Q: The target is a four helix bundle protein from a Gemmatimonadaceae bacterium.

Target sequence: MQDHRQLRVWKHAHDLAIRVRRATGNFPATGYGSLQSQAVRAAESIVFNIAEGCGAESPREFARYLDISIKSSFELEAECELAKDYGVLADDAWEDLDASIISTRRMLFALRKKVLLSPHARRVARREAAPS

Starting binder: GLEELYQSYLEFAKKEPELAEEHKDKFERFFAAPLSDQASEDLNELHEFVQENPEYKGGLGSLVHKMYRYIDRSQ

Here is the predicted structure of the unmutated complex.
């Protein structure tokens, strides 16, 4: 069990979620509420699944939570790009968010790899992969 | 591709020579091996620098975004 506040990726995802809420809060008052809500939920999903994964009972379970965070990062990417293409997210704001999304996703992949390559996880994987 | 990204870096360095020199080692390492773990770490540090210094987001920030897009596309 690991404290999520010690993870660099959690700090990045937490900051990203705050910045997504601020950026989407600048959308026009009507017509974009669904996009705003979806983007905020996707960004928060990244954060929440990292934290839930830290409470996981096994490295494989942790990795499954990280997979949910990774999937949410792809959804958030699409939502932010759509907001840019609609003209409700300025190009420089989109560039900054998009860079943050890519950075966060790469950290999620790196953490997932580390979790699955730990000495304990490697011993469990060898047992499960052994011929029956 | 990488050649176009390098040209973007050279244009940035002409416009912002002191900033380019300040981070020269990170740029040199990135273009030497853009898919390396070191390049990813250097790029994250550049991005954090931009987030801490918002006045750079239209220049260095745009370059950093292009660098991220390059490595993401190349995965």

All structures and binding outcomes here come from computation, not measurement.

The first trial changes the binder from H to N at position 47, where histidine rests against the target's A99 and S100. What happens?

A: Predicted binding is reduced, so the starting binder remains the working design. Asparagine only grazes that patch. New contacts appear elsewhere, but apparently do not make up for the ring's lost packing.

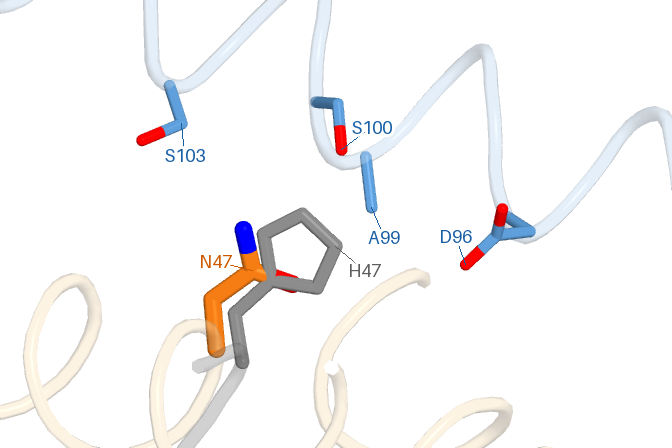
H to N at position 47, with the old side chain gray, the new one orange and target residues D96, A99, S100 and S103 blue. Dashes in these pictures mark polar contacts in a single prediction; only those that persist from model to model count as bonds in the text.

Q: The binder's R69 forms a salt bridge with target D98 and lies against I102. What about R to H at position 69?

A: The calculation strongly disfavors it. Histidine still touches I102, but offers D98 only a hydrogen bond. Being shorter and mostly uncharged, it probably cannot replace arginine's attraction to the acid.

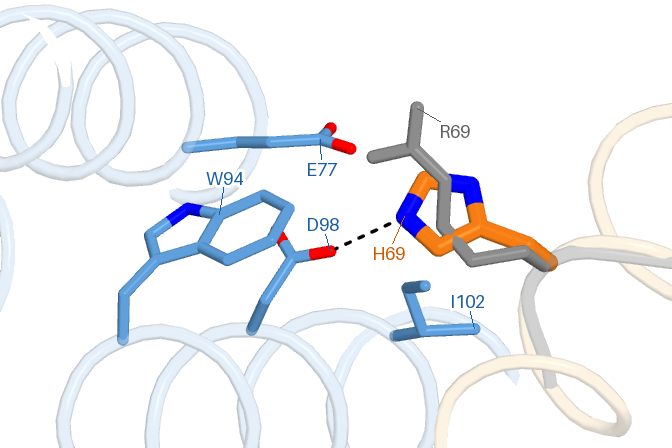
R to H at position 69, beside target D98 and I102.

Q: And I to A at position 71, where isoleucine leans on the target's R106?

A: Predicted binding drops. Alanine hardly reaches R106, suggesting that a larger nonpolar group is useful against the arginine's long side chain.

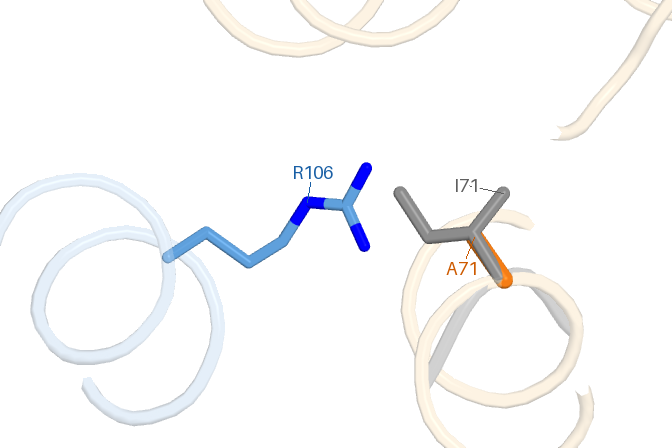
I to A at position 71, beside target R106.

Q: Trial 4 combines S to T at position 40, N to D at 44, S to N at 62 and H to Q at 65. The originals hydrogen bond to target R106, S103, E95 and D98 respectively, and the histidine also covers W94, E95 and A99. How does it fare?

A: Predicted binding is greatly reduced. All these hydrogen bonds survive, though binder Q65 loses touch with target A99. That loss or the new charge at position 44 could contribute, but neither is isolated.

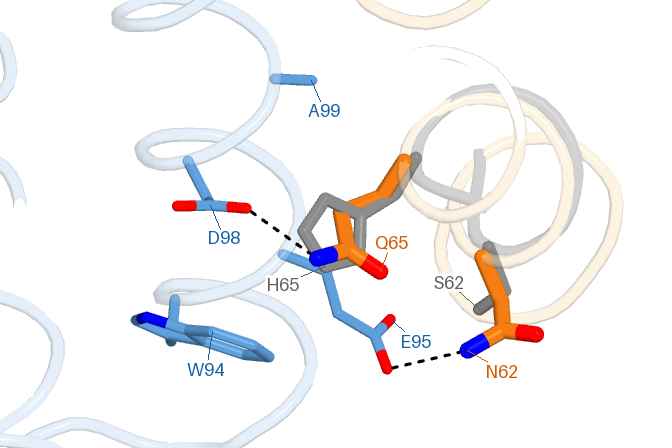
H to Q at position 65 and S to N at 62, near target W94, E95, D98 and A99.

Q: Next come K to I at position 57, Y to F at 68, R to V at 69 and D to S at 72. On the target, the lysine brushes D92 and E95, the tyrosine covers A99, I102 and S103, the arginine pairs with D98, and the aspartate with R105. What is the result?

A: The set is heavily disfavored, and no reliable bound arrangement emerges, so its contacts are unknown. Removing the charged partners of D98 and R105 is a plausible cause.

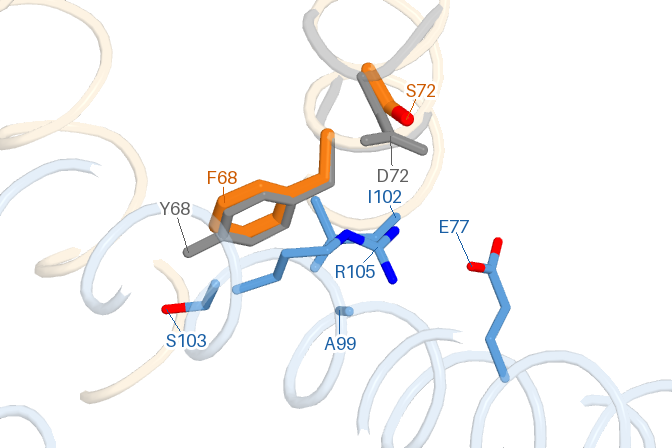
Y to F at position 68 and D to S at 72, overlaid on the earlier pose near target A99, I102 and R105.

Q: Besides pairing with target R105, the binder's D72 touches I102 and sits near the like-charged E77. What does D to N at position 72 do?

A: It reduces predicted binding. Asparagine hydrogen bonds to E77 and R105, while binder R69 gains a bridge to E77 and leaves I102. Losing the R105 salt bridge may cost more than easing the repulsion saves.

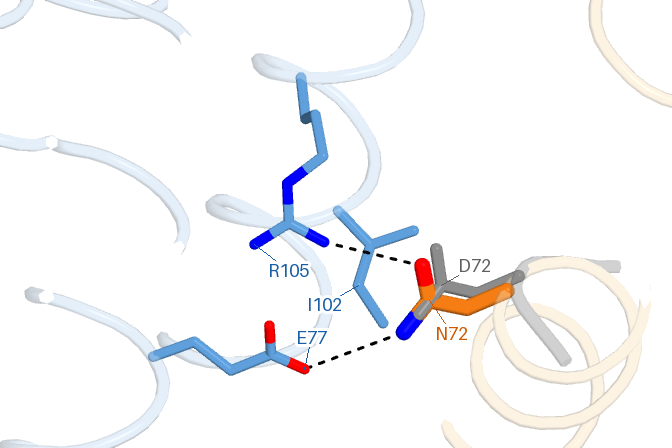
D to N at position 72, among target E77, I102 and R105.

Q: Trial 7 makes H to F at position 47, E to R at 48, Y to L at 68 and R to K at 69. The glutamate bridges to target R8 and hydrogen bonds to H12; the others contact the target helix between D98 and S103. Where does that land?

A: Predicted binding is about unchanged, and the working design stays. Phenylalanine and leucine maintain the packing, and lysine keeps the D98 bridge. Binder R48 faces a like charge in target R8, a cost perhaps offset by new bridges from binder D37 and D72 to target K113 and R106.

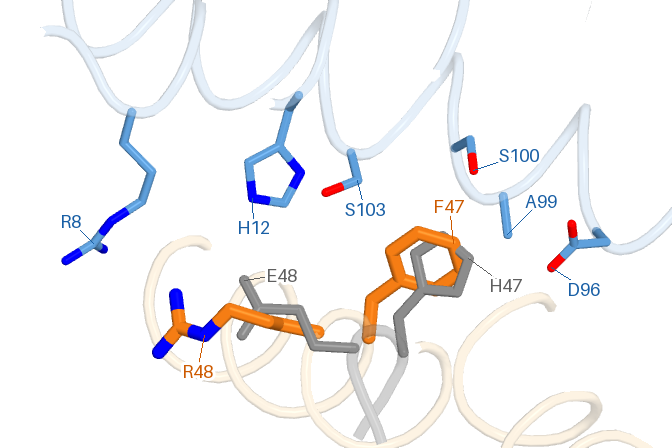
H to F at position 47 and E to R at 48, near target R8, H12, A99 and S100.

Q: What about E to D at position 48, Y to F at 68, R to K at 69 and Q to W at 75? The glutamine skims target F109, and the others start with the contacts just described.

A: This combination is disfavored by the calculation. Tryptophan settles against F109 and phenylalanine preserves the packing, but the shorter aspartate scarcely reaches target R8 and H12, and lysine loses target I102. Those losses may outweigh the gains.

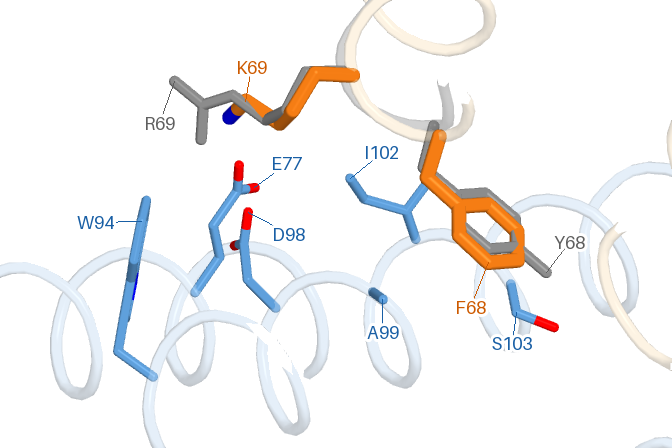
Y to F at position 68 and R to K at 69, near target D98, A99, I102 and S103.

Q: Trial 9 has E to Y at position 48, K to Y at 57, H to N at 65 and Q to R at 75. The glutamate pairs with target R8 and the histidine nestles among W94, E95, D98 and A99; the others make only glancing contact. What follows?

A: Predicted binding falls sharply, with no trustworthy placement of the binder. Losing the R8 bridge and the histidine's packing together might explain it.

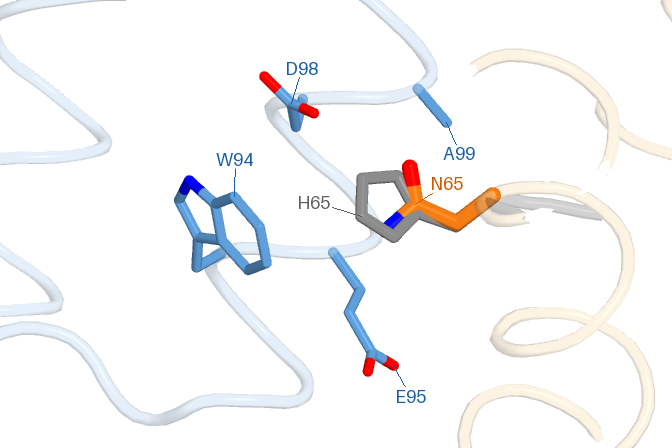
H to N at position 65, overlaid on the earlier pose beside target W94, E95, D98 and A99.

Q: And D to E at position 72, lengthening the acid that pairs with target R105?

A: The calculation disfavors it. Glutamate keeps the same relationships with target E77, I102 and R105, so the contacts do not explain the decline.

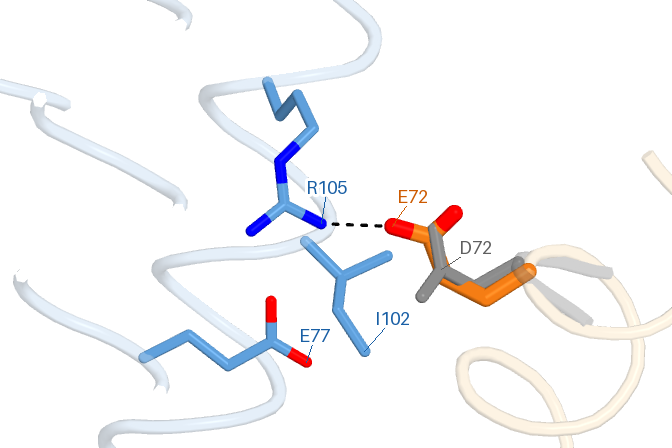
D to E at position 72, among target E77, I102 and R105.

Q: Trial 11 brings H to S at position 47, Y to E at 68, I to V at 71 and D to V at 72. The originals line the target helix from A99 to R106. How does it compare?

A: Predicted binding stays roughly level, so the starting binder is still the working design. The binder shifts, with its E68 bridging to target R106 and both valines resting against that arginine. Hydrogen bonds from binder N44 and S62 disappear, so one set of contacts seems to substitute for another.

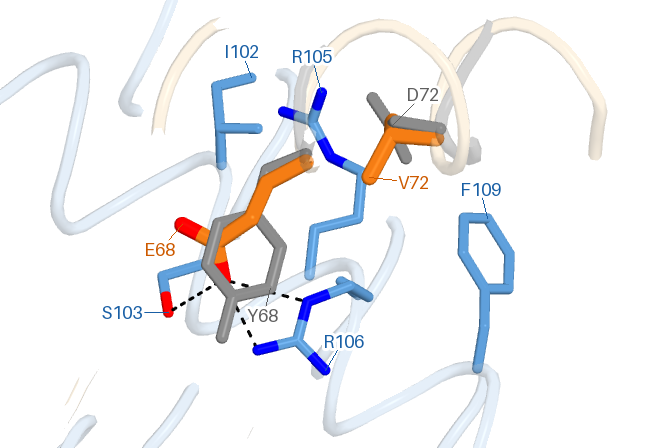
Y to E at position 68 and D to V at 72, with the old binder overlaid on the new pose near target I102, S103, R105 and R106.

Q: What about Q to T at position 75, the terminal loop residue that skims target F109?

A: Predicted binding is improved, and this becomes the working design. Threonine hydrogen bonds to target R106, probably a more useful interaction than glutamine's marginal one.

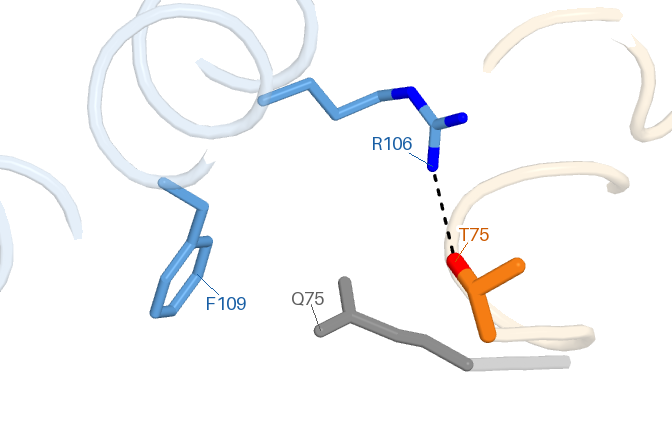
Q to T at position 75, near target R106 and F109.

Q: Then comes Y to L at position 68, where tyrosine covers target A99, I102 and S103. What happens?

A: The calculation favors it, and L68 joins T75 in the working design. Leucine covers the same residues, while binder N44 gains contact with target M107 and binder H47 with S100 and S103, although hydrogen bonds to target R106 and D96 are lost elsewhere. The smaller nonpolar side chain may let the helices fit together better.

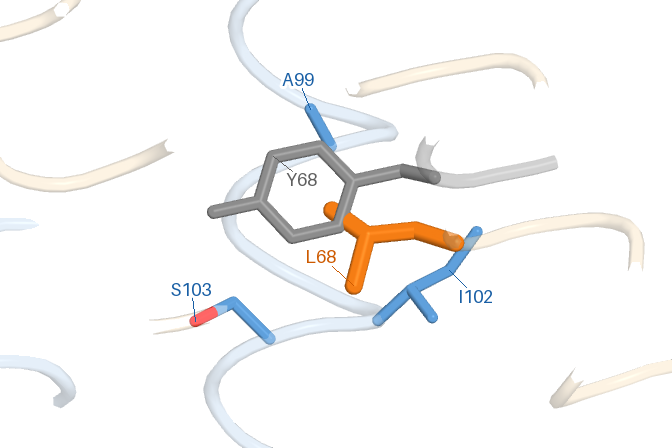
Y to L at position 68, against target A99, I102 and S103.

Q: Trial 14 repeats H to N at position 47. Histidine now touches target A99, S100 and S103, and hydrogen bonds to S100. What is the effect here?

A: Predicted binding is essentially unchanged, and histidine stays. Asparagine keeps the A99 contact and the S100 hydrogen bond. It barely reached this patch in the first trial, which suggests that its value depends on the surrounding residues.

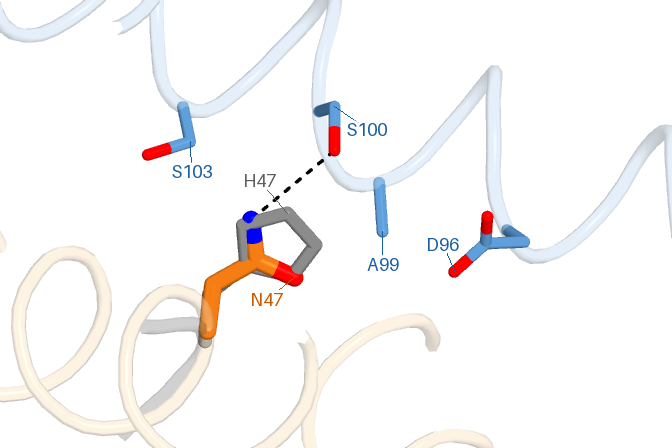
H to N at position 47, near target A99, S100 and S103.

Q: And Q to K at position 51, where glutamine hydrogen bonds to target S100?

A: That lowers predicted binding. Lysine finds a salt bridge with target D15, but gives up S100 and approaches the target's positive R19, probably a poor trade.

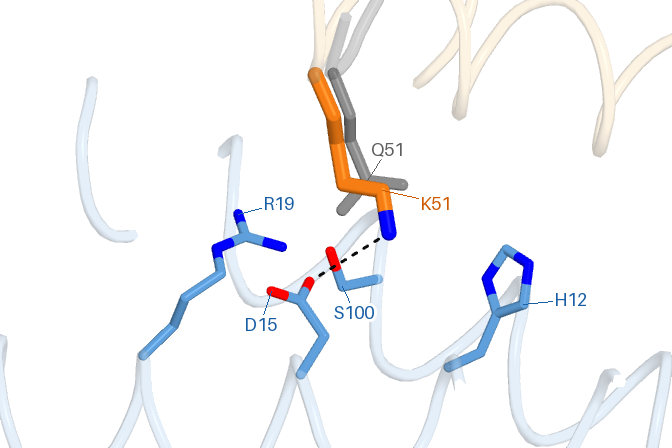
Q to K at position 51, near target D15, R19 and S100.

Q: The binder's N44 hydrogen bonds to target S103 and touches M107. How does N to K at position 44 fare?

A: It is strongly disfavored by the calculation. Lysine retains M107 but loses the hydrogen bond and presses against target R8, where repulsion is likely. Binder D72 also loses a bridge to target R106.

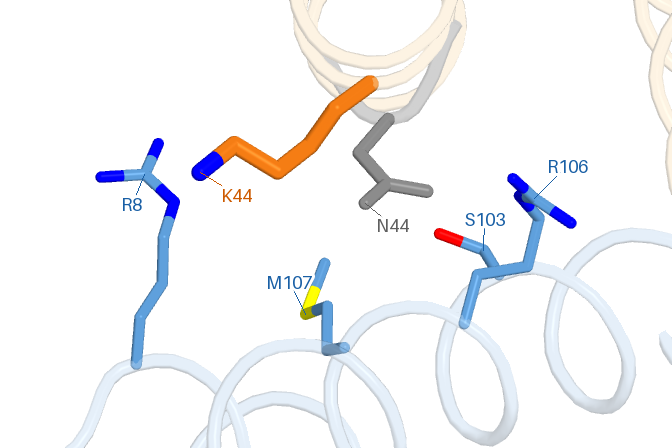
N to K at position 44, near target R8, S103 and M107.

Q: Trial 17 combines S to G at position 40, E to F at 45, K to R at 57 and R to E at 69. The serine and glutamate graze target R106 and R8, while the lysine and arginine bridge to D96 and D98. What comes of it?

A: There is a large reduction in predicted binding. Binder R57 keeps its bridge, G40 and F45 make no lasting contact, and E69 puts a negative charge beside target D98. That reversal is the likeliest cause, given the earlier histidine result at position 69, though it is not tested alone.

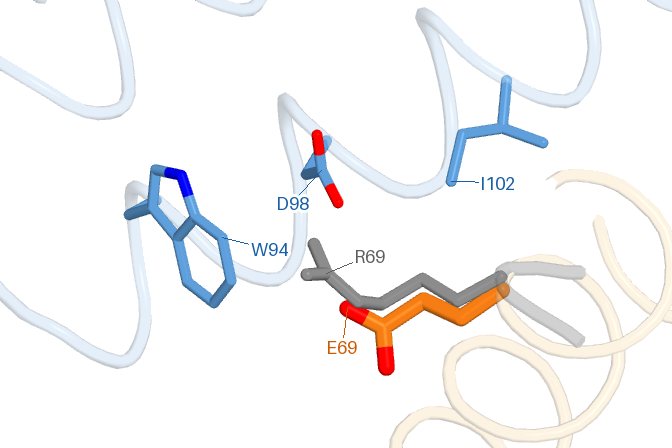
R to E at position 69, near target W94, D98 and I102.

Q: What about E to D at position 45, H to N at 47, S to R at 62 and I to L at 71? On the target, the glutamate grazes R8, the histidine covers A99, S100 and S103, the serine hydrogen bonds to E95, and the isoleucine now only brushes R106.

A: Predicted binding improves, and all four changes enter the working design. Binder D45 and R62 form salt bridges with R8 and E95, L71 lies against R106, and N47 keeps the S100 hydrogen bond. Better charge pairing and packing probably help, but no single change can take the credit.

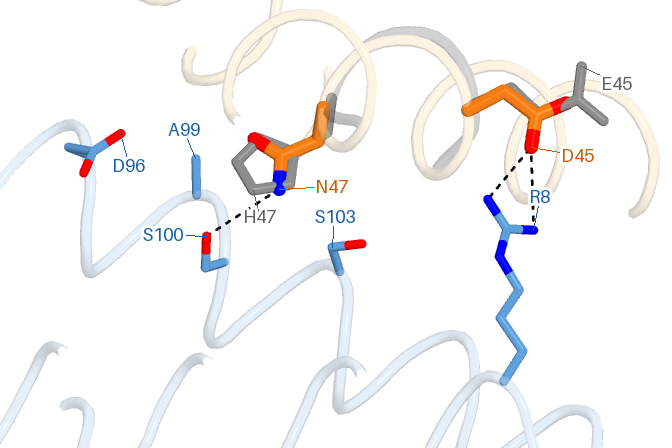
H to N at position 47 and E to D at 45, near target R8, A99, S100 and S103.

Q: Which design comes out best overall?

A: The one carrying D45, N47, R62, L68, L71 and T75, with predicted binding far better than the start and a confidently modelled interface.

Its sequence is: GLEELYQSYLEFAKKEPELAEEHKDKFERFFAAPLSDQASEDLNDLNEFVQENPEYKGGLGRLVHKMLRYLDRST

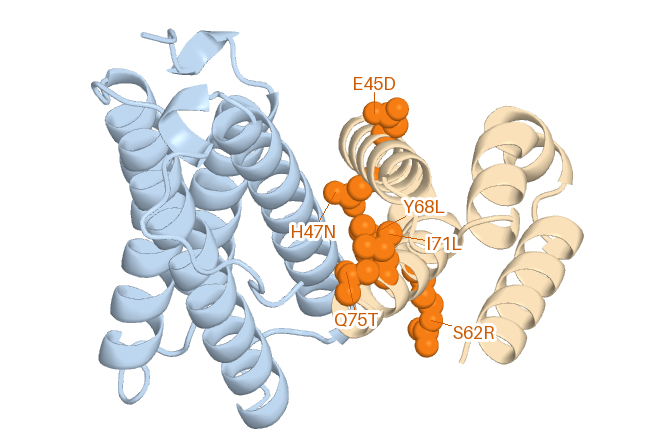
The whole final complex, with the target pale blue, the binder pale orange and the side chains that differ from the start as orange spheres.

Q: So what does this target want from a binder?

A: The predictions favor close packing by the binder's third and fourth helices along the target helix from W94 to M107. Leucine at position 68 suits target A99, I102 and S103, while binder H65 covers the patch around target W94. At 71, a nonpolar side chain larger than alanine is preferred against target R106. Neutral polar residues at 44, 47, 51 and 75 supply hydrogen bonds.

Around that center, the predictions favor complementary charges: positive binder residues at 57, 62 and especially 69 for target D96, E95 and D98, and acids at 37 for target K113, at 45 and 48 for R8, and at 72 for R105 and R106. Length appears to matter too, since aspartate outperforms glutamate at 72. They argue against lysine at 44 or 51, near the target's arginines, and against removing the positive charge at 69.